Designing a nanobody against a GDSL-like lipase

The target is a GDSL-like lipase/acylhydrolase family protein from Marinirhabdus gelatinilytica.

Target sequence: MHKLDSKIWDKMILQENGQHAFENPREALASFNTYKAYFEGKPTQVYIFMTWAYEGHPEMTGALDSLYTQAAMENGLTKLPVGLGWRDVMATNPPFELLSADGVHPSMHGTYFSAAMLFEMISGQVVTNNPYTTPLNEEDAEVLKEFAHQAVLEHFN

Starting nanobody, numbered sequentially like the target: EVQLVESGGGLVQTGGSLRLSCTASGSDANLFAAGWYRQVPGTQYELVAGILESGVAYYEDSVKGRFTISRDNAKNTLYLQMNSLKPEDTGMYYCAGYSRSTRQQSWGQGTQVTVSS

Predicted structure:
């Protein structure tokens, strides 16, 4: 949080490395508690970004959900349950991959889906009304926007 | 739980048509996403076509223009119209549906489609 004091941010999204959060949940929780102290008394609305399970590790979704739920509750923060939305999409065995070839980082589809969820949760606007589809083809973008909207309804608030 | 029952498979000549049906029943039969998958035994399932509750549909490239997926949400029934069938379309076709209440995908038992030359 080195130079954040020189600016006033309307909204802030905090994220921990997904592997570190999964393997060292107590350390990740301590990191979030440190950020709470920095933002105390500021007008900034603070979110914590729950990430997704890695290839071959579906158990990470539940573990990350538990961690981010606890972090949100202890610090009065808002959890962005992107990893739960990823689970919803992947449960249908879709023709596209949300993970890139390394099995950890998002593909173009994973990035688009995550952004679609963030758009709706942060802006409050229904993402299926947003016509932006680039760089995906229109078919894939429409599918992912519908899943994103559903995931926001089911997992956010 | 949701139960899915497929019908409409059979033997057809190259260039022919079949219409598959899948009816969902049970306490969670209101499916957000549904689709048809196919498998030659000993291989992985391939998505053939999917459709969302909204009516948004998507297809595997090899079937675009030949197959049409549709659904009747009031009847909890999913359809696959298969036209211009080819021998490579032969396989076991499974209906699958993603229930918003369980957040799980359920599978039918499958119906065989065989396309002869």
């Amino acid at each position: 949080m080195h130079k954040l004091d020189s600016k006033i941010w309307d909204k802030m999204i905090l994220q921990e490395n997904g592997q570190h959060a999964f393997e060292n949940p107590r350390e990740a929780l301590a990191s979030f508690n440190t950020y709470k102290a920095y933002f105390e008394g500021k007008p900034t609305q603070v979110y914590i970004f729950m990430t997704w399970a890695y290839e071959g590790h579906p158990e990470m979704t539940g573990a990350l959900d538990s961690l981010y739920t606890q972090a949100a509750m202890e610090n009065g923060l808002t959890k962005l349950p992107v990893g739960l939305g990823w689970r919803d999409v992947m449960a249908t065995n879709p023709p596209f991959e949300l993970l890139s070839a390394d099995g950890v980082h998002p593909s173009m589809h994973g990035t688009y889906f995550s952004a679609a969820m963030l758009f709706e949760m942060i802006s409050g606007q229904v993402v299926t009304n947003n016509p932006y589809t680039t760089p995906l083809n229109e078919e894939d973008a429409e599918v992912l926007k519908e899943f994103a909207h559903q995931a926001v309804l089911e997992h956010f608030n | 739980e949701v139960q899915l029952v497929e019908s409409g498979g059979g033997l057809v000549q190259t260039g022919g048509s079949l219409r598959l049906s899948c009816t969902a029943s049970g306490s969670d039969a209101n499916l957000f996403a549904a689709g048809w998958y196919r498998q030659v035994p000993g291989t992985q399932y391939e998505l053939v076509a999917g459709i969302l509750e909204s009516g948004v549909a998507y297809y595997e490239d090899s079937v675009k223009g030949r197959f049409t997926i549709s659904r009747d949400n009031a009847k909890n029934t999913l359809y696959l119209q298969m036209n211009s069938l080819k021998p490579e379309d032969t396989g076991m076709y499974y209906c699958a549906g993603y229930s918003r209440s369980t957040r799980q995908q359920s599978w039918g038992q499958g119906t065989q489609v065989t396309v002869s030359s």

All structures and effects on binding described here are computed predictions, not measurements.

What happens with nanobody replacements S54T, Y98H and R103H, when S54 hydrogen-bonds to target E146, Y98 bonds to target D88 and rests on A91 and T92, and R103 touches target H155 near R87? Predicted binding is much weaker, so the starting design remains the baseline. No reliable complex emerges, and the three effects cannot be separated.

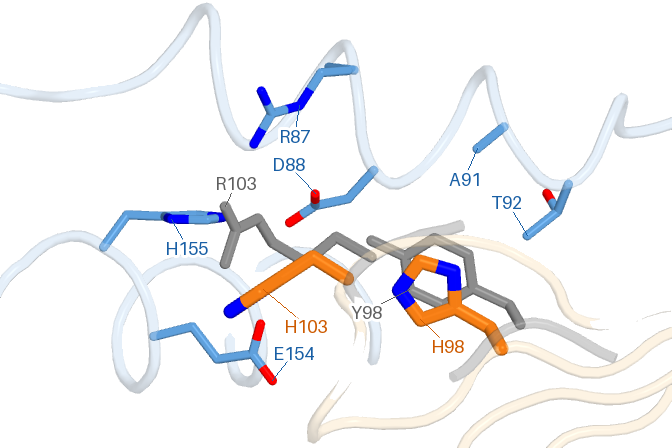
Y98H and R103H near target R87, D88, T92 and H155, with old side chains gray, new ones orange and target residues blue. Each close-up shows one of several predicted models, with close polar atoms joined by dashes; the text goes by what most predictions agree on, which may be fewer bonds.

How does V56L fare, enlarging a CDR2 valine that lies against target E142 and V143? Computed binding goes down. The leucine's contacts are uncertain, but it may be too long to sit against this target helix.

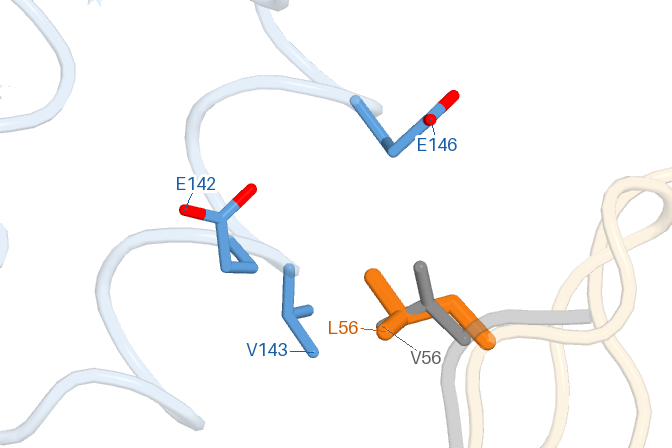
V56L beside target E142, V143 and E146.

What about L52V, Y58F and Y59R, where L52 touches target E146 and F147, Y58 covers target P95, E139 and V143, and the Y59 backbone bonds to target E139? This candidate comes out behind in the prediction, without a dependable placement. A shorter side chain, a missing hydroxyl or an added charge could each contribute.

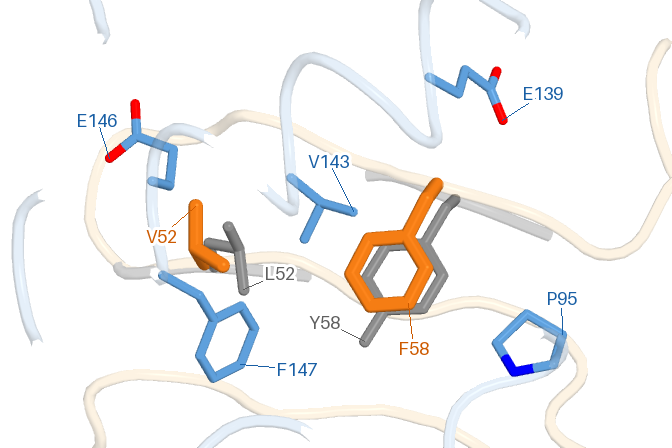
Y58F and L52V with target P95, E139, V143, E146 and F147.

What follows from A33T, A57H and R103E, given that A33 grazes target T92 and F147, A57 grazes target E139, and R103 meets target H155 near R87? Predicted affinity falls sharply. Glutamate might be expected to suit the positive target R87, but no trustworthy structure shows what any of the new residues does.

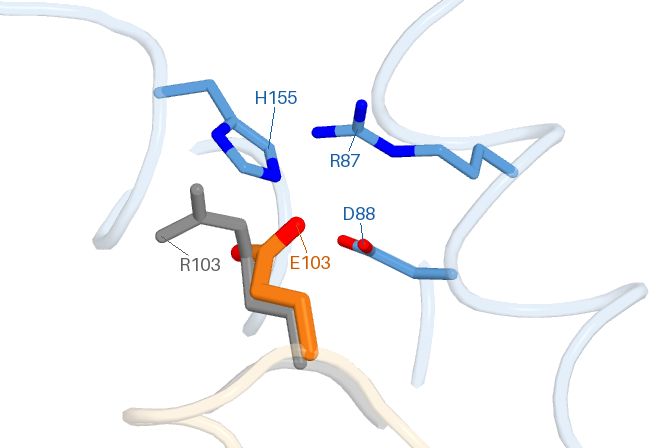
R103E laid onto the earlier pose, near target R87, D88 and H155.

And A33W alone, at the CDR1 alanine that scarcely reaches target T92 and F147? Predicted binding is stronger, and A33W joins the baseline. The tryptophan lies against both residues, while nanobody Q105 gains a hydrogen bond to target N93. The broad ring probably fills space that alanine leaves empty.

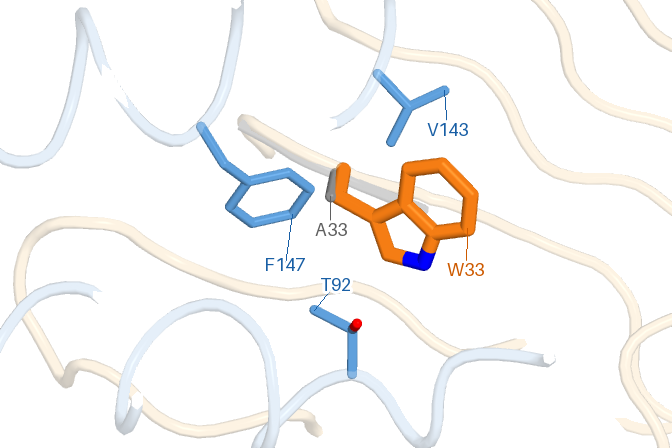
A33W with target T92, V143 and F147.

What do W33A, R103D and Q105K do together? In this baseline, W33 covers target T92 and F147, and Q105 bonds to target T92 and N93. R103, still near target R87, forms salt bridges with target D88 and E154 and bonds to H155. Computed binding goes down steeply. No convincing complex forms, perhaps because several contacts are disturbed at once.

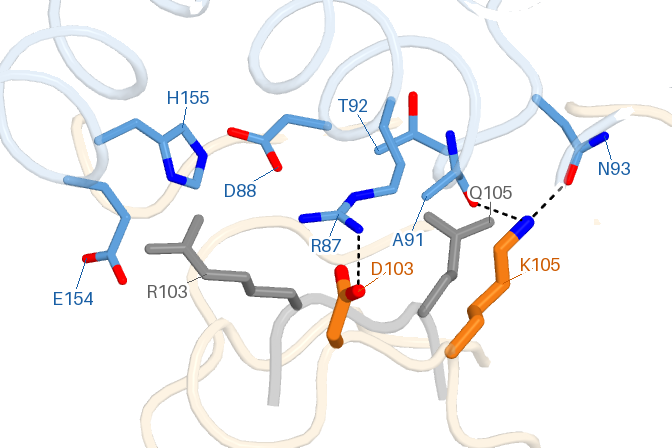
R103D and Q105K near target R87, D88, T92, N93 and E154.

How do Y59F, Y98E and R103L compare, when Y59 now has no lasting contact, Y98 engages target D88, A91 and T92, and R103 pairs with target D88 and E154? Predicted affinity falls. The nanobody docks differently, with E98 forming a salt bridge to target K36, F59 brushing target T69 and K79, and L103 finding no partner. Losing both CDR3 contacts with target D88 may undermine the original placement.

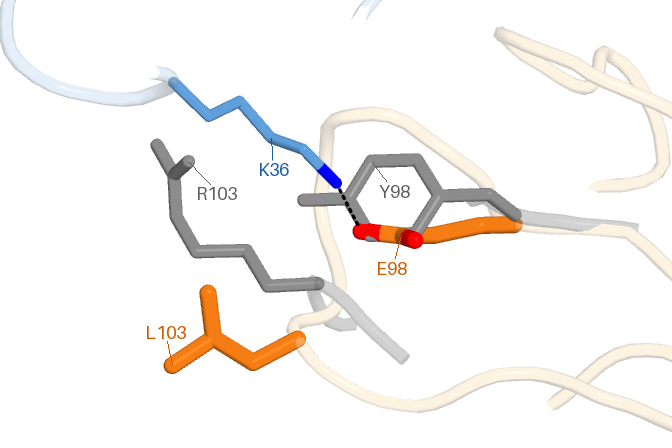
Y98E and R103L with target K36, the old binder laid onto the new pose.

What if W33A, Y58R and Q105K replace residues touching, respectively, target T92 and F147, target P95, E139 and V143, and target T92 and N93? The candidate lands far behind in the prediction, and its placement is unresolved. Arginine may suit the partly nonpolar patch under Y58 poorly, though its effect is not isolated.

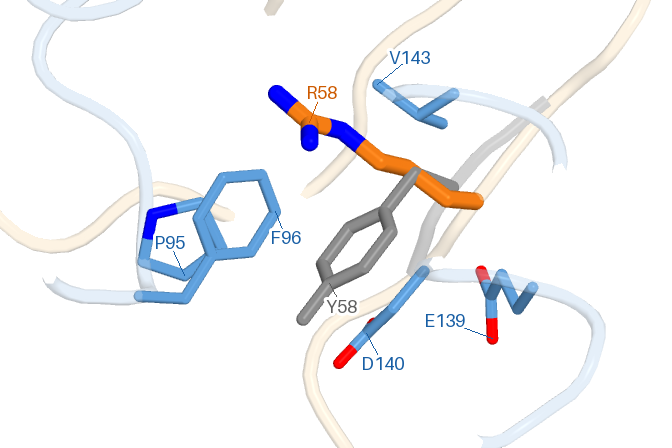
Y58R laid onto the earlier pose, near target P95, E139 and V143.

What does Y59R do by itself, at a tyrosine with no regular target partner? Predicted binding is far weaker. The arginine gains a salt bridge and a backbone hydrogen bond to target E139, and nanobody V56 reaches target E142. However, nanobody Y98 and R100 lose their packing against target D88 and Q150, respectively. The new attraction may pull CDR3 out of its fit.

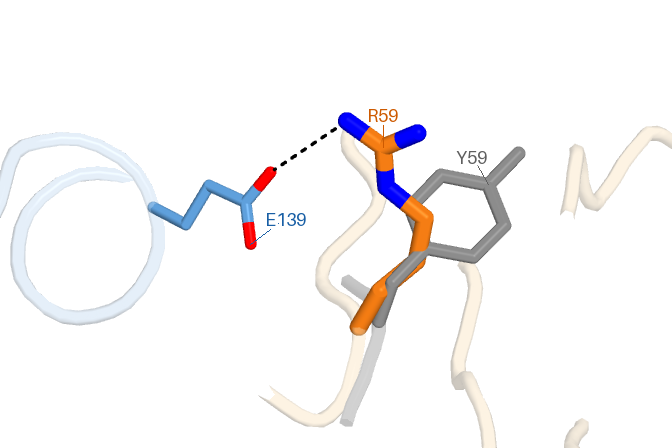
Y59R beside target E139.

How about F32T, Y58F and Y98E, where F32 covers target E146, F147 and Q150, Y58 covers target P95, E139 and V143, and Y98 bonds to target D88? Computed binding drops a long way, leaving no reliable structure. Two aromatic rings disappear, and a negative charge arrives near the acidic target D88, both plausible costs.

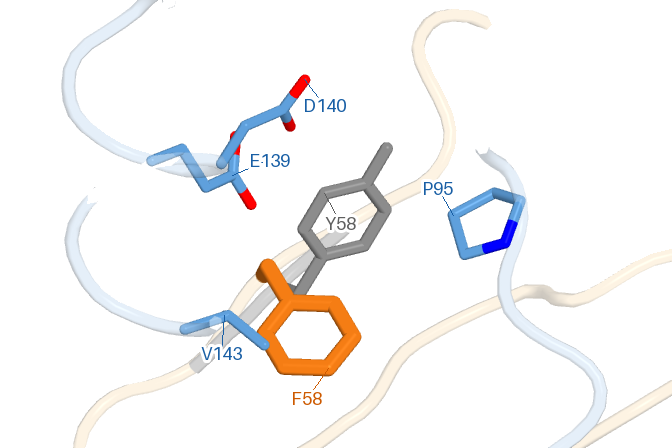
Y58F laid onto the earlier pose, with target P95, E139 and V143.

What comes of L52I, S54G and R103K, with L52 against target V143, E146 and F147, S54 bonded to target E146, and R103 paired with target D88 and E154? Predicted affinity falls greatly, and the new contacts cannot be assigned. Isoleucine and lysine keep the general chemistry, so altered shape or the lost serine hydroxyl may be responsible.

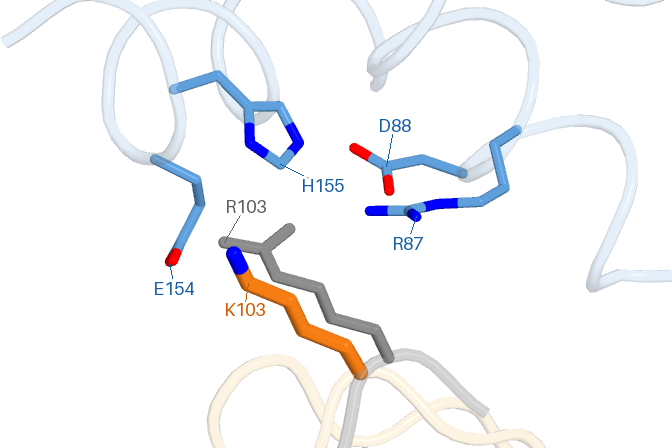
R103K laid onto the earlier pose, near target R87, D88, E154 and H155.

Where do S54R, Y58T and Y59N lead, when S54 bonds to target E146, Y58 spans target P95, E139 and V143, and Y59 is free? Predicted binding is much weaker. R54 forms a salt bridge with target E146 and nanobody W33 reaches target V143, but T58 retains only target V143 and N59 just brushes target E139. The gains may not make up for the lost ring at 58.

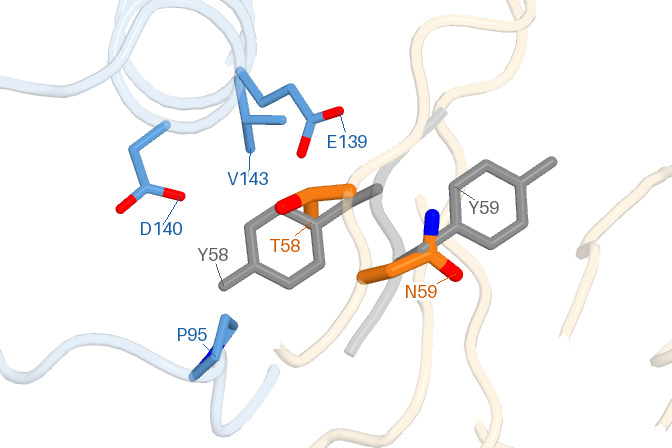
Y58T and Y59N near target P95, E139 and V143.

What happens with S101R, R103D and Q105K, given that S101 has no stable contact, R103 pairs with target D88 and E154 beside R87, and Q105 bonds to target T92 and N93? Computed binding goes up, and all three enter the baseline. D103 forms a salt bridge with target R87, K105 bonds to the backbone of target A91 and N93, and R101 stays unengaged. Nanobody Y37 and Y58 gain contacts with target P94 and F96, while Y98 lets go of target D88.

Turning repulsion from target R87 into attraction is a likely benefit. Yet R103D and Q105K came out far behind in the prediction with W33A and without S101R, so their value seems to depend on context.

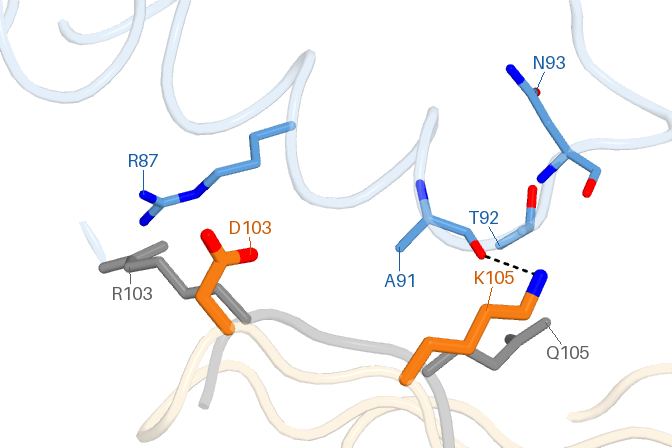
R103D and Q105K with target R87, A91, T92 and N93, the old binder laid onto the new pose.

What is the effect of E53R, reversing a CDR2 charge that has no persistent target contact? Predicted affinity falls steeply. Arginine also finds no partner. Nanobody Y37, L47 and Y58 lose contacts along the target loop P94 to F96, while Y58 gains target T92 and F147. Direct contacts at 53 do not explain the result.

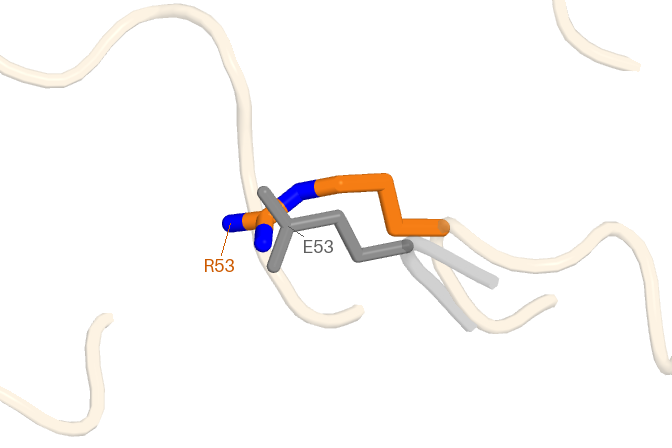
E53R, with no target residue close enough to be drawn.

How do L31F, R100A and Q104E fare, when L31 and Q104 lack steady contacts and R100 forms salt bridges with target D88 and E154 and bonds to the Q150 backbone? The candidate comes out ahead in the prediction and becomes the baseline. A100 touches target E154 and bonds through its backbone to target R87, while F31 and E104 remain unengaged. Nanobody F32, L52 and E53 all gain contacts with target Q150, though Y37 and Y58 give up target P94 and F96. The smaller residue may let the loops settle differently, but no single replacement can be credited.

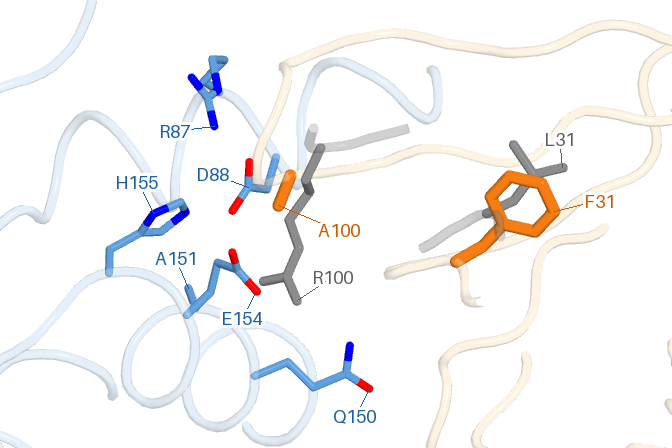
R100A and L31F with target R87, D88, Q150 and E154.

What does W33A do alone, now that the tryptophan bonds to the backbone of target D88 and lies against A91, T92 and F147? Predicted binding is about the same, and the baseline keeps W33. Alanine only skims target T92, so the contacts do not explain the tie. Since tryptophan helped earlier, the later replacements may have made it less necessary.

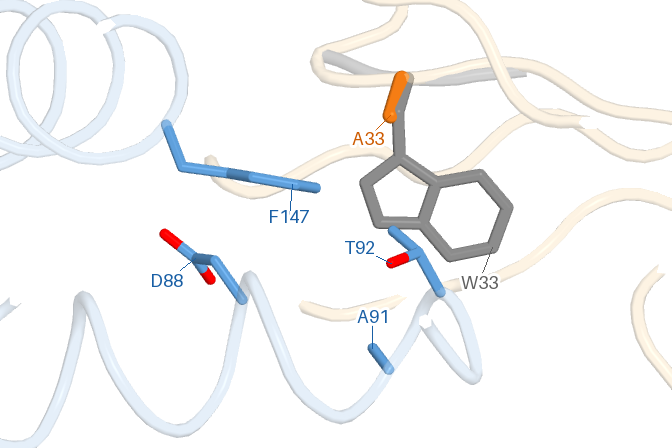
W33A with target D88, A91, T92 and F147.

The best design overall carries L31F, A33W, R100A, S101R, R103D, Q104E and Q105K. Its predicted binding is far stronger than the starting nanobody's, and its interface is confidently modelled.

Final sequence: EVQLVESGGGLVQTGGSLRLSCTASGSDANFFWAGWYRQVPGTQYELVAGILESGVAYYEDSVKGRFTISRDNAKNTLYLQMNSLKPEDTGMYYCAGYSARTDEKSWGQGTQVTVSS

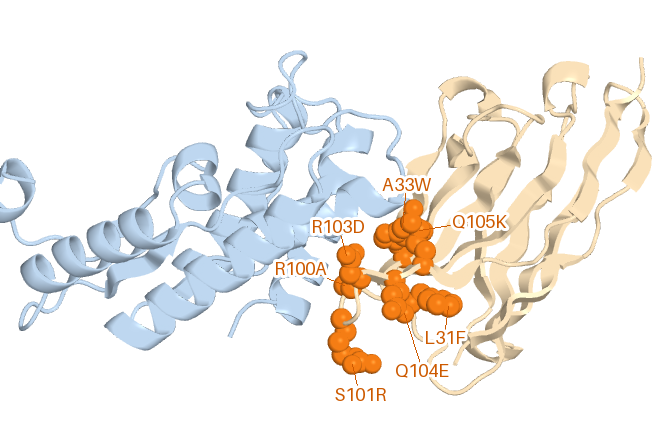
The final complex, with the target pale blue, the binder pale orange and side chains that differ from the start as orange spheres.

What, then, does this target want from a binder? The predictions favor aromatic side chains at nanobody 32, 58 and 98, covering the target helices around D88 to T92 and V143 to Q150. Tryptophan fits at 33, although alanine does about as well in the final setting. Leucine at 52, serine at 54 and valine at 56 line up along target E146, and the unvaried framework residues Y37, L47 and K64 meet target T92, P94 and E139. In CDR3, the favored combination is a small residue at 100, an acid at 103 facing target R87, and lysine at 105 reaching the target backbone, though none was tested alone.

The predictions disfavor leucine at nanobody 56, arginine at 53 or 59, and combinations that strip the rings from 32, 58 or 98. Despite the many acidic residues at this site, an added salt bridge can come with weaker predicted binding when packing is lost elsewhere.